# Substitutions in a nanobody designed against a DUF3887 protein

Our target is a DUF3887 domain-containing protein from the Bacteroidota/Chlorobiota group.

Target sequence: MKKLNLILGLIIFSAFFANTKAQTTKEALTQVLEFSKAKKFAEAAPLIAYDGTDETKKFKAAFNAKDENDLNSVKRICKKIKALVDISDSYEIGAQTEIEKDGIKWFVTEVGFKSGNQSLKTVFSFVKINDKFLLGDVD

Starting nanobody, numbered sequentially along the chain: QVQLVESGGGLVQSGDSLRLSCTASGRTSRIRASGWYRQAPGKRRELVADIKILGIENYADSVKGRFTISRDNTKDTVYLQMNSLKPEDTAVYYCNAGFGLASPDYWGKGTQVTVSS

Computed backbone of the complex, before any changes:
């Protein structure tokens, strides 16, 4: 009993520290969906990988909510995502897979957006930057 | 300002091949996602093929095994290799491309493909 409780305590402690330093793709996806639904664009910006005209930042940093051009880009992205949520009754987040393409490691998750008997499958693709998963594509 | 320019269309005979090209100008970012659409007279514009940022290719059933889409981001160009052309492939072919997740989609003005028997 005491040994099992100690082991469980150590596992919980280790998992807690891991979670505070490295989010999962499921966590990142859930936050992006919720911030998009709520029109919280400034809060969404740090969860989305920069993919604008500055090639030095492309897939190397998040969008900066304090930059007006970046915030406008995030707004466009979030509105696309919000449209998927709004037309659906529910959604299911699928398993994560990994794909390497053009020197970038992608963390790919399929979401099934359901409305009645119909389902729309949408692929959310993340890049890992500084131990954070940032959204890089929505298909 | 971004422009998409299609080329490679023309009049060919059934069974011939053509290669369509779509080149972006006024752009410094790589093509994220792109596709080819076609519209025959009196018909709706339909998807022929697209290629996603991850390289996943999708094809209309009517062109599977005959057409191949590809992308060369070093040239800002998307290609459609059309083999074993049929008269039913006769249409105006349009390029569509996006350059970032936030970017609007852009359309070319189209290139005519005519396949005679």
């Amino acid at each position: 009993m005491k040994k099992l409780n100690l082991i469980l305590g150590l596992i919980i402690f280790s998992a807690f520290f891991a979670n505070t330093k490295a989010q999962t793709t499921k966590e990142a996806l859930t936050q992006v969906l919720e911030f998009s639904k709520a029109k919280k664009f400034a809060e969404a910006a740090p969860l989305i990988a920069y993919d604008g005209t500055d090639e030095t930042k492309k897939f190397k940093a998040a969008f900066n909510a304090k930059d007006e051009n970046d915030l406008n880009s995030v707004k466009r992205i979030c509105k696309k995502i919000k449209a998927l949520v709004d037309i659906s009754d529910s959604y299911e987040i699928g398993a994560q897979t990994e794909i390497e393409k053009d020197g970038i490691k992608w963390f790919v998750t399929e979401v099934g957006f359901k409305s009645g008997n119909q389902s729309l499958k949408t692929v959310f693709s993340f890049v890992k930057i500084n131990d954070k998963f940032l959204l890089g594509d929505v298909d | 300002q971004v422009q998409l320019v299609e080329s490679g269309g023309g009049l060919v005979q059934s069974g011939d091949s053509l290669r369509l090209s779509c080149t972006a100008s006024g752009r410094t970012s790589r093509i994220r996602a792109s596709g080819w659409y076609r519209q025959a007279p009196g018909k709706r514009r339909e998807l022929v093929a697209d290629i996603k940022i991850l390289g996943i290719e999708n094809y209309a059933d009517s062109v599977k095994g005959r057409f191949t889409i590809s992308r060369d981001n070093t040239k800002d160009t998307v290609y459609l290799q059309m083999n074993s052309l049929k008269p039913e492939d006769t249409a105006v072919y349009y390029c569509n491309a996006g350059f970032g997740l936030a970017s609007p989609d852009y359309w070319g003005k189209g290139t005519q493909v005519t396949v005679s028997s």

Every structure and binding outcome here was computed, and none was measured.

## 1. Valine in place of Thr28

We began in the binder's CDR1, with valine in place of Thr28, a residue that only grazed the target's Thr53 and Glu55. Computed binding was essentially unchanged, and the starting design remained the incumbent, our best so far.

The valine still brushed Glu55. Elsewhere, the binder's Ser29 met target Lys58, and the backbone of its Leu101 hydrogen-bonded to target Asp51, without moving the ranking. Trading a hydroxyl for a methyl probably mattered little so near the edge of the interface.

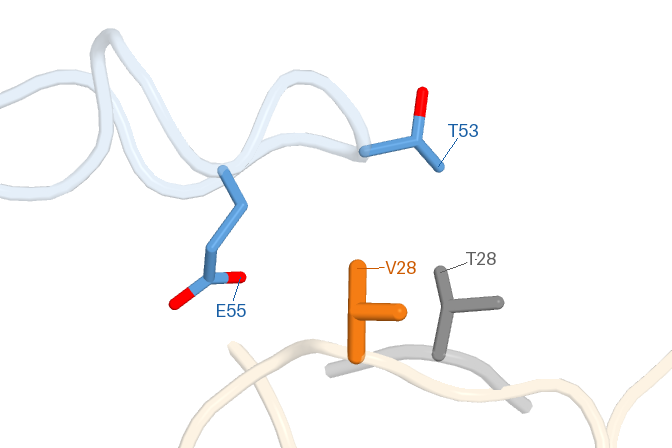
Valine in place of Thr28 near target Thr53 and Glu55, with the old side chain gray, the new one orange and target residues blue. Here and below, any dashes link polar atoms that lie close in one sampled model; the description keeps to bonds found in a majority of the models.

## 2. Tyrosine in place of Leu54, methionine in place of Gly100

This step paired tyrosine in place of Leu54, in CDR2, with methionine in place of Gly100, in CDR3. The leucine had rested on the target's Trp106 and Val108, while the glycine had hardly reached its Asp51. The design ranked higher, and both substitutions were carried forward.

Tyr54 kept the leucine's partners and extended to target Ile99, and Met100 lay against target Gly52. The binder's Arg32 also gained a salt bridge to Asp51 and a hydrogen bond to the backbone of Gly136. An aromatic ring plausibly covered the hydrophobic strands more fully, but we cannot divide the credit between the two changes.

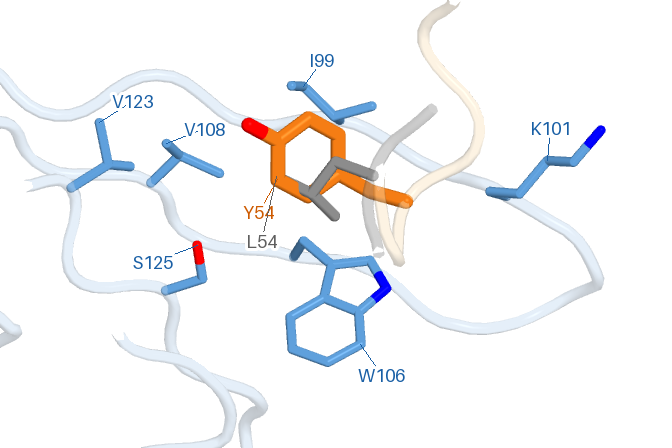
Tyrosine in place of Leu54, with target Ile99, Trp106, Val108 and Val123.

## 3. Lysine in place of Leu101

Next came lysine in place of Leu101, in CDR3. The leucine sat against the target's Ile77, Asp137 and Val138, and its backbone hydrogen-bonded to target Lys80. Computed binding went down sharply, so the leucine stayed.

The variant could not be placed reliably on the target. A nearby aspartate might seem to invite lysine, but the site was partly hydrophobic, and burying a charge there would likely be costly.

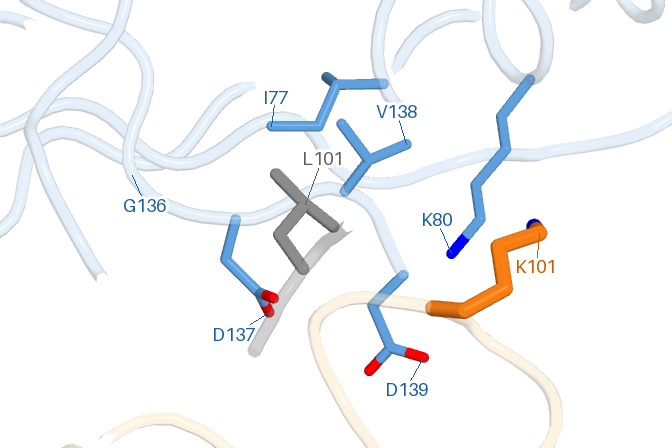
Lysine in place of Leu101, overlaid on the earlier pose, with target Ile77, Lys80, Asp137 and Val138.

## 4. Tyrosine in place of Arg32

Back in CDR1, we had tyrosine in place of Arg32. The arginine formed salt bridges with the target's Asp51 and Asp137 and a hydrogen bond with the backbone of Gly136. The substitution was computed to be strongly unfavorable and was discarded.

No convincing complex emerged. Tyrosine can donate a hydrogen bond, but it presumably could not replace a positive group spanning neighboring carboxylates.

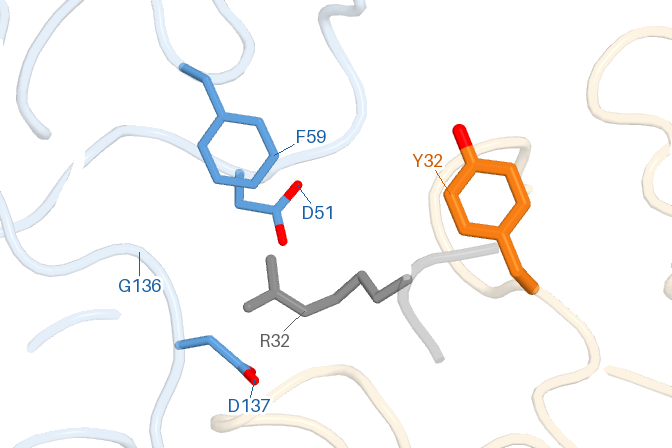
Tyrosine in place of Arg32, overlaid on the earlier pose, with target Asp51, Gly136 and Asp137.

## 5. Phenylalanine in place of Arg32

Then came phenylalanine in place of Arg32, again removing the binder's links to target Asp51, Gly136 and Asp137. This design ranked far lower than the incumbent.

Its position on the target was uncertain. With or without a hydroxyl, an aromatic ring seemed a poor match for this acidic patch.

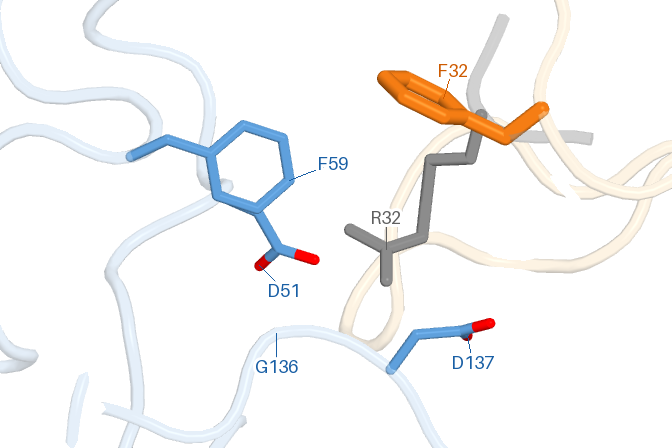
Phenylalanine in place of Arg32, with target Asp51, Phe59, Gly136 and Asp137.

## 6. Proline in place of Ile53, arginine in place of Ala102

Here we had proline in place of Ile53, in CDR2, and arginine in place of Ala102, in CDR3. The isoleucine touched the target's Phe59, Trp106 and Asp137. The alanine nestled against Ser73 and Ile77 on a target helix, with a backbone hydrogen bond to Arg76. Together, the substitutions were predicted to weaken binding greatly, and neither was kept.

There was no dependable arrangement to inspect. Proline might have distorted CDR2, or arginine might have crowded a positively charged helix, and this step could not tell us which.

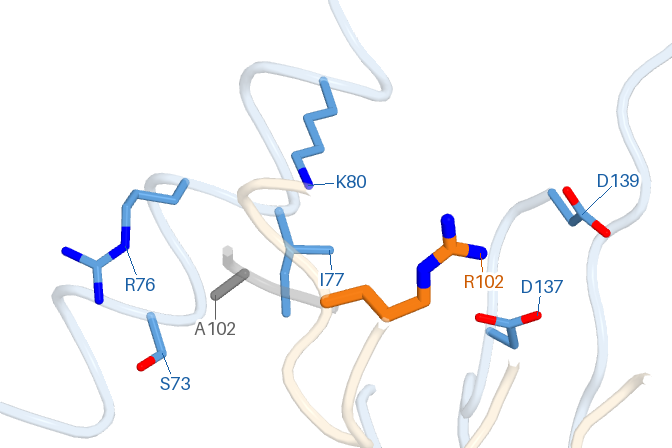
Arginine in place of Ala102, overlaid on the earlier pose, with target Ser73, Arg76, Ile77 and Lys80.

## 7. Isoleucine in place of Leu101

Now consider isoleucine in place of Leu101, an isomer of the residue that contacted target Ile77, Asp137 and Val138 and bonded through its backbone to Lys80. Computed binding went down, and the incumbent stood.

The isoleucine still touched Ile77 and Asp137 and added Asp51 and Gly136, but it lost Val138 and the bond to Lys80. Branching closer to the backbone may have shifted the loop. Hydrophobicity alone was apparently not enough.

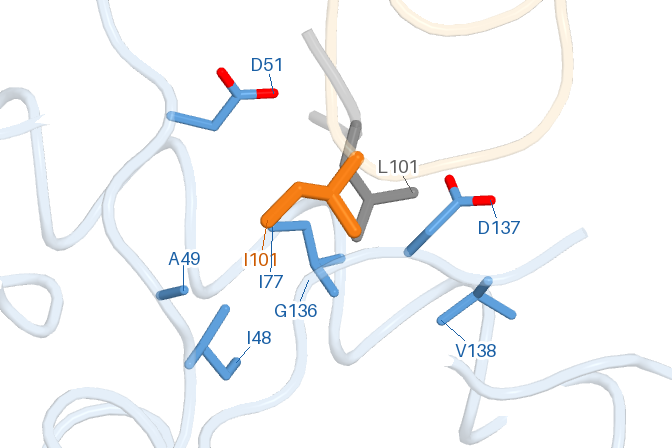
Isoleucine in place of Leu101, with target Asp51, Ile77, Gly136, Asp137 and Val138.

## 8. Aspartate in place of Ser29, asparagine in place of Lys52

This step combined aspartate in place of Ser29, in CDR1, with asparagine in place of Lys52, in CDR2. The serine lightly touched the target's Glu55 and Lys58, and the lysine formed a salt bridge with its Asp139. The pair ranked much lower and was dropped.

The prediction settled on no trustworthy complex. Asparagine removed the charge facing Asp139, while aspartate put a negative charge near Glu55, so either could have contributed.

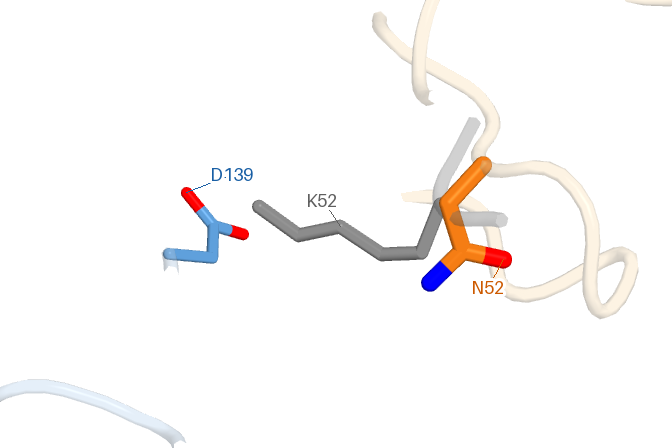
Asparagine in place of Lys52, overlaid on the earlier pose, with target Asp139.

## 9. Arginine in place of Ile56

Further along CDR2 came arginine in place of Ile56, which had leaned on the target's Ile99. The substitution was computed to be favorable, and this design became the incumbent.

Yet Arg56 only skimmed Ile99, and the binder's Arg32 lost its bonds to target Asp51 and Gly136. The contacts did not explain the gain.

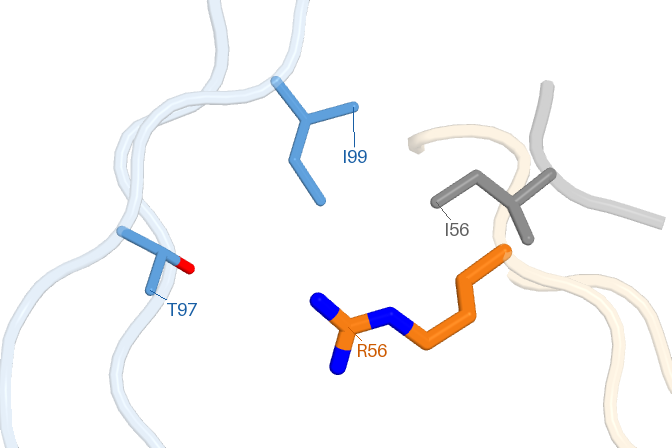
Arginine in place of Ile56, with target Thr97 and Ile99.

## 10. Phenylalanine in place of both Arg32 and Tyr54

We then had phenylalanine in place of Arg32 and also in place of Tyr54. The arginine still held its salt bridge to target Asp137, and the tyrosine covered target Ile99, Trp106, Val108 and Val123. Computed binding fell steeply, and both original residues stayed.

The variant found no reliable placement. Phenylalanine at position 32 had already caused a large drop alone, so we learned little about the hydroxyl of Tyr54.

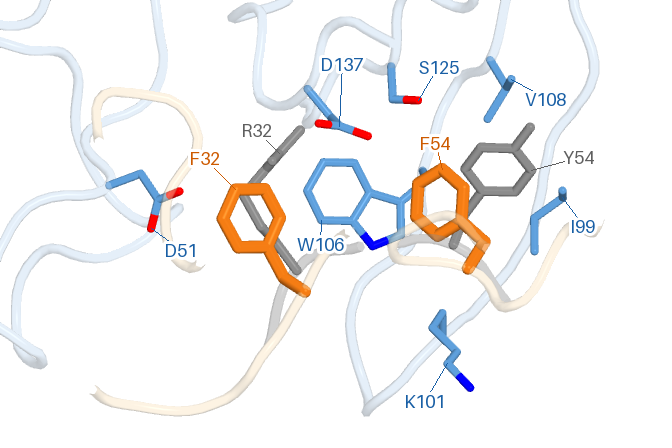
Phenylalanine in place of Arg32 and Tyr54, with target Asp51, Ile99, Trp106, Val108 and Asp137.

## 11. Tryptophan in place of Ile31

The next substitution was tryptophan in place of Ile31, a CDR1 residue with no lasting contact to the target. It was predicted to strengthen binding and was carried forward.

The tryptophan made no consistent contact either. Its neighbors did, with the binder's Ser29 now against target Lys58 and its Arg30 against target Phe59. The bulky ring may have helped indirectly, by shaping the loop.

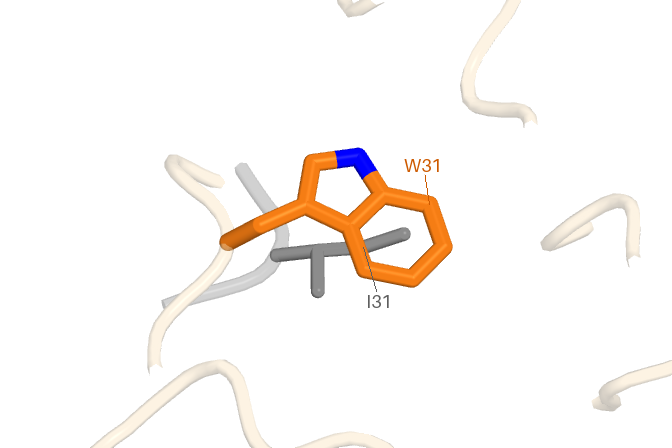
Tryptophan in place of Ile31, with no target residue near enough to be drawn.

## 12. Histidine in place of both Arg32 and Ile53

This time it was histidine in place of Arg32 and in place of Ile53. The arginine paired with target Asp137 and hydrogen-bonded to the backbone of Val138, while the isoleucine touched target Phe59, Trp106 and Asp137. The design ranked far lower and was set aside.

No credible binding mode was predicted. Histidine is shorter than arginine and mostly uncharged, and it is more polar than isoleucine, so both sites may have suffered.

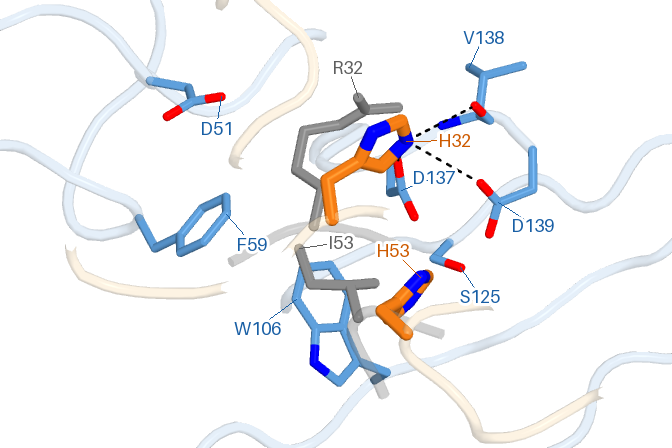
Histidine in place of Arg32 and Ile53, with target Phe59, Trp106, Asp137 and Val138.

## 13. Proline in place of Phe99

In CDR3 we had proline in place of Phe99, whose backbone hydrogen-bonded to the target's Lys58. The change was computed to be highly unfavorable, and the phenylalanine was retained.

The complex was too uncertain to read. Proline restricts the backbone and lacks an amide hydrogen, so it may have disturbed the loop that presented Leu101 and Ala102 to the target.

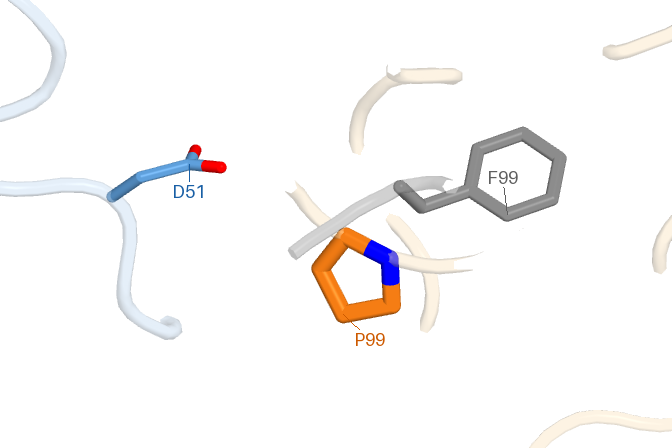
Proline in place of Phe99, with target Asp51.

## 14. Lysine in place of Tyr54

We returned to CDR2 with lysine in place of Tyr54, the ring lying across target Ile99, Trp106, Val108 and Val123. This design ranked lower, leaving the incumbent unchanged.

The lysine kept Trp106 and Val108, hydrogen-bonded to target Ser125 and formed a salt bridge with Asp137. The binder's Ser29 and Arg32 also gained polar links to target Glu55 and Asp51, respectively. But position 54 lost Ile99 and Val123, Leu101 lost Asp137 and Val138, and Arg32 lost its bond to Val138. The new polar contacts apparently did not repay the lost packing.

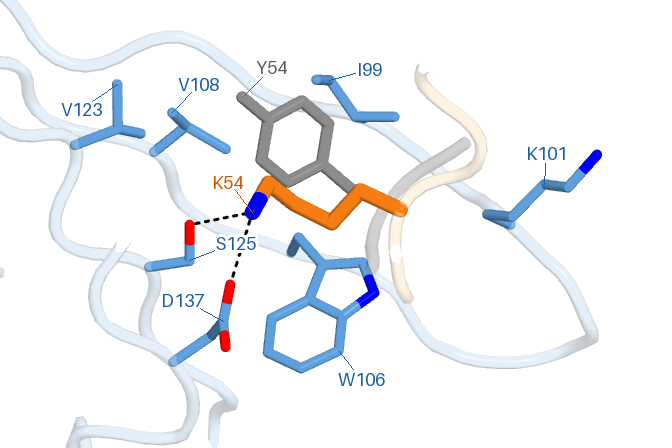
Lysine in place of Tyr54, with target Ile99, Trp106, Val108, Val123, Ser125 and Asp137.

## 15. Tryptophan in place of Tyr54

What about tryptophan in place of Tyr54, a larger ring on that same patch of target Ile99, Trp106, Val108 and Val123? Computed binding went down, and the tyrosine stayed.

The tryptophan kept all those partners and added a hydrogen bond to target Ser125. The binder's Arg32 pressed against Asp137 but lost its bond to the backbone of Val138, as it had with lysine at position 54. That disturbance might have mattered, though the contacts gave no firm explanation.

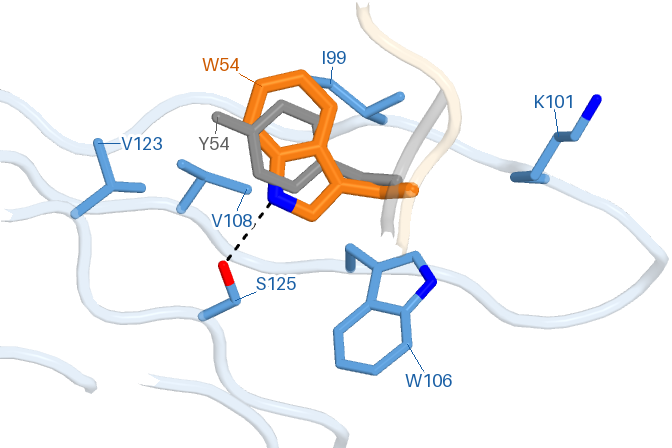
Tryptophan in place of Tyr54, with target Ile99, Trp106, Val108, Val123 and Ser125.

## 16. Proline in place of Ile53

Here proline in place of Ile53 came alone, replacing the side chain that touched target Phe59, Trp106 and Asp137. It was predicted to weaken binding substantially and was not kept.

The proline retained Trp106 and Asp137 but no longer reached Phe59. The binder's Tyr54 now touched target Ser125, and Arg32 lay against Asp137 but lost its bond to Val138. A shorter side chain and stiffer backbone probably spoiled the fit. Proline could thus have accounted for the drop in step 6, leaving the effect of arginine at position 102 unknown.

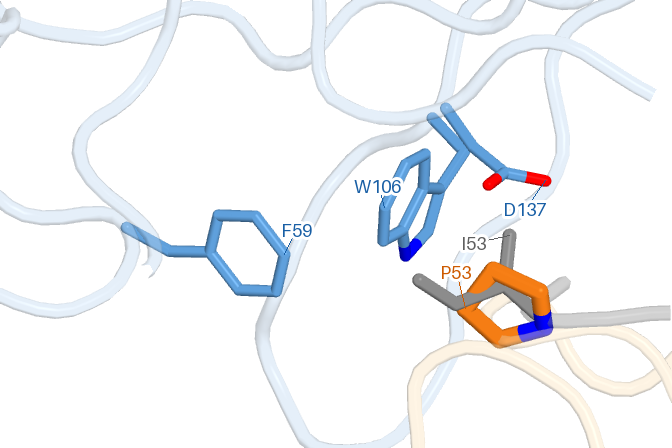
Proline in place of Ile53, with target Phe59, Trp106 and Asp137.

## 17. Lysine in place of Arg32

This step put lysine in place of Arg32, preserving the positive charge of the residue that engaged target Asp137 and the backbone of Val138. The design ranked far lower, and the arginine remained.

The variant had no well-defined position on the target. Charge alone seemed insufficient. Arginine's reach and its flat guanidinium group, which can bond to a carboxylate and a backbone carbonyl at once, would explain why none of its replacements matched it.

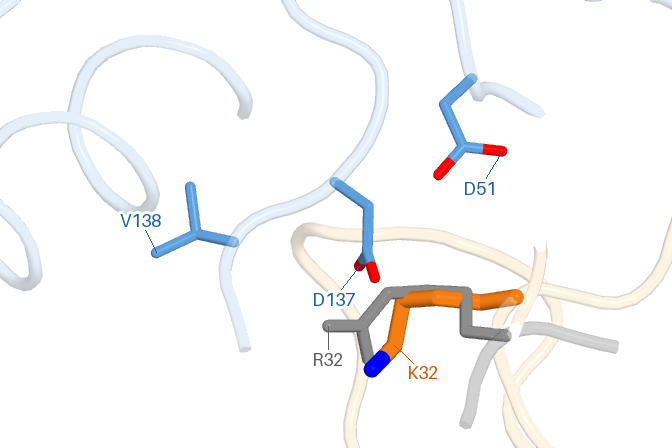
Lysine in place of Arg32, with target Asp51, Asp137 and Val138.

## What this target wants from a binder

The best design came from step 11 and carried Trp31, Tyr54, Arg56 and Met100. It ranked far higher than the start, with a predicted interface of moderate confidence.

Final nanobody: QVQLVESGGGLVQSGDSLRLSCTASGRTSRWRASGWYRQAPGKRRELVADIKIYGRENYADSVKGRFTISRDNTKDTVYLQMNSLKPEDTAVYYCNAGFMLASPDYWGKGTQVTVSS

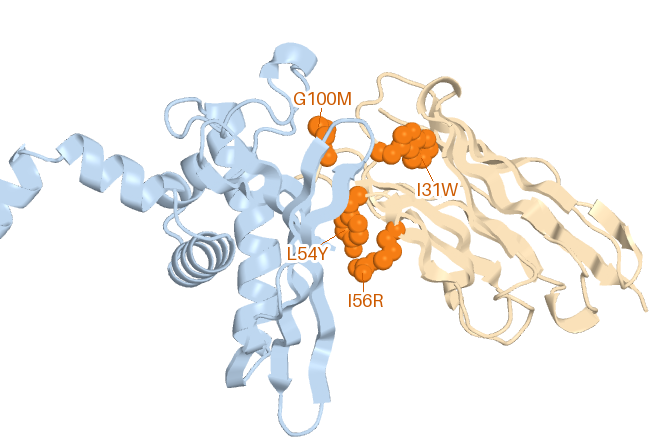
The final complex, with the target pale blue, the binder pale orange and side chains that differ from the start as orange spheres.

The predictions favored positive side chains facing the target's acidic end. Above all, that meant arginine at binder position 32, against Asp137 and the backbone of Val138. Lys52 paired with target Asp139, although it was never changed alone.

They also favored well-fitted hydrophobic residues: isoleucine at 53 against target Phe59 and Trp106, tyrosine at 54 across Ile99, Trp106, Val108 and Val123, and leucine at 101 against Ile77 and Val138. Backbone hydrogen bonds from CDR3 to target Asp51, Lys58, Arg76 and Lys80 appeared to anchor that loop. Trp31 and Arg56 helped despite little direct contact, while Met100 was only introduced alongside Tyr54.

The predictions argued against lysine or aromatic rings at 32, proline at 53 or 99, lysine or tryptophan at 54, and lysine or isoleucine at 101. At the center of this interface, they favored a precise fit over similar chemistry or extra hydrogen bonds.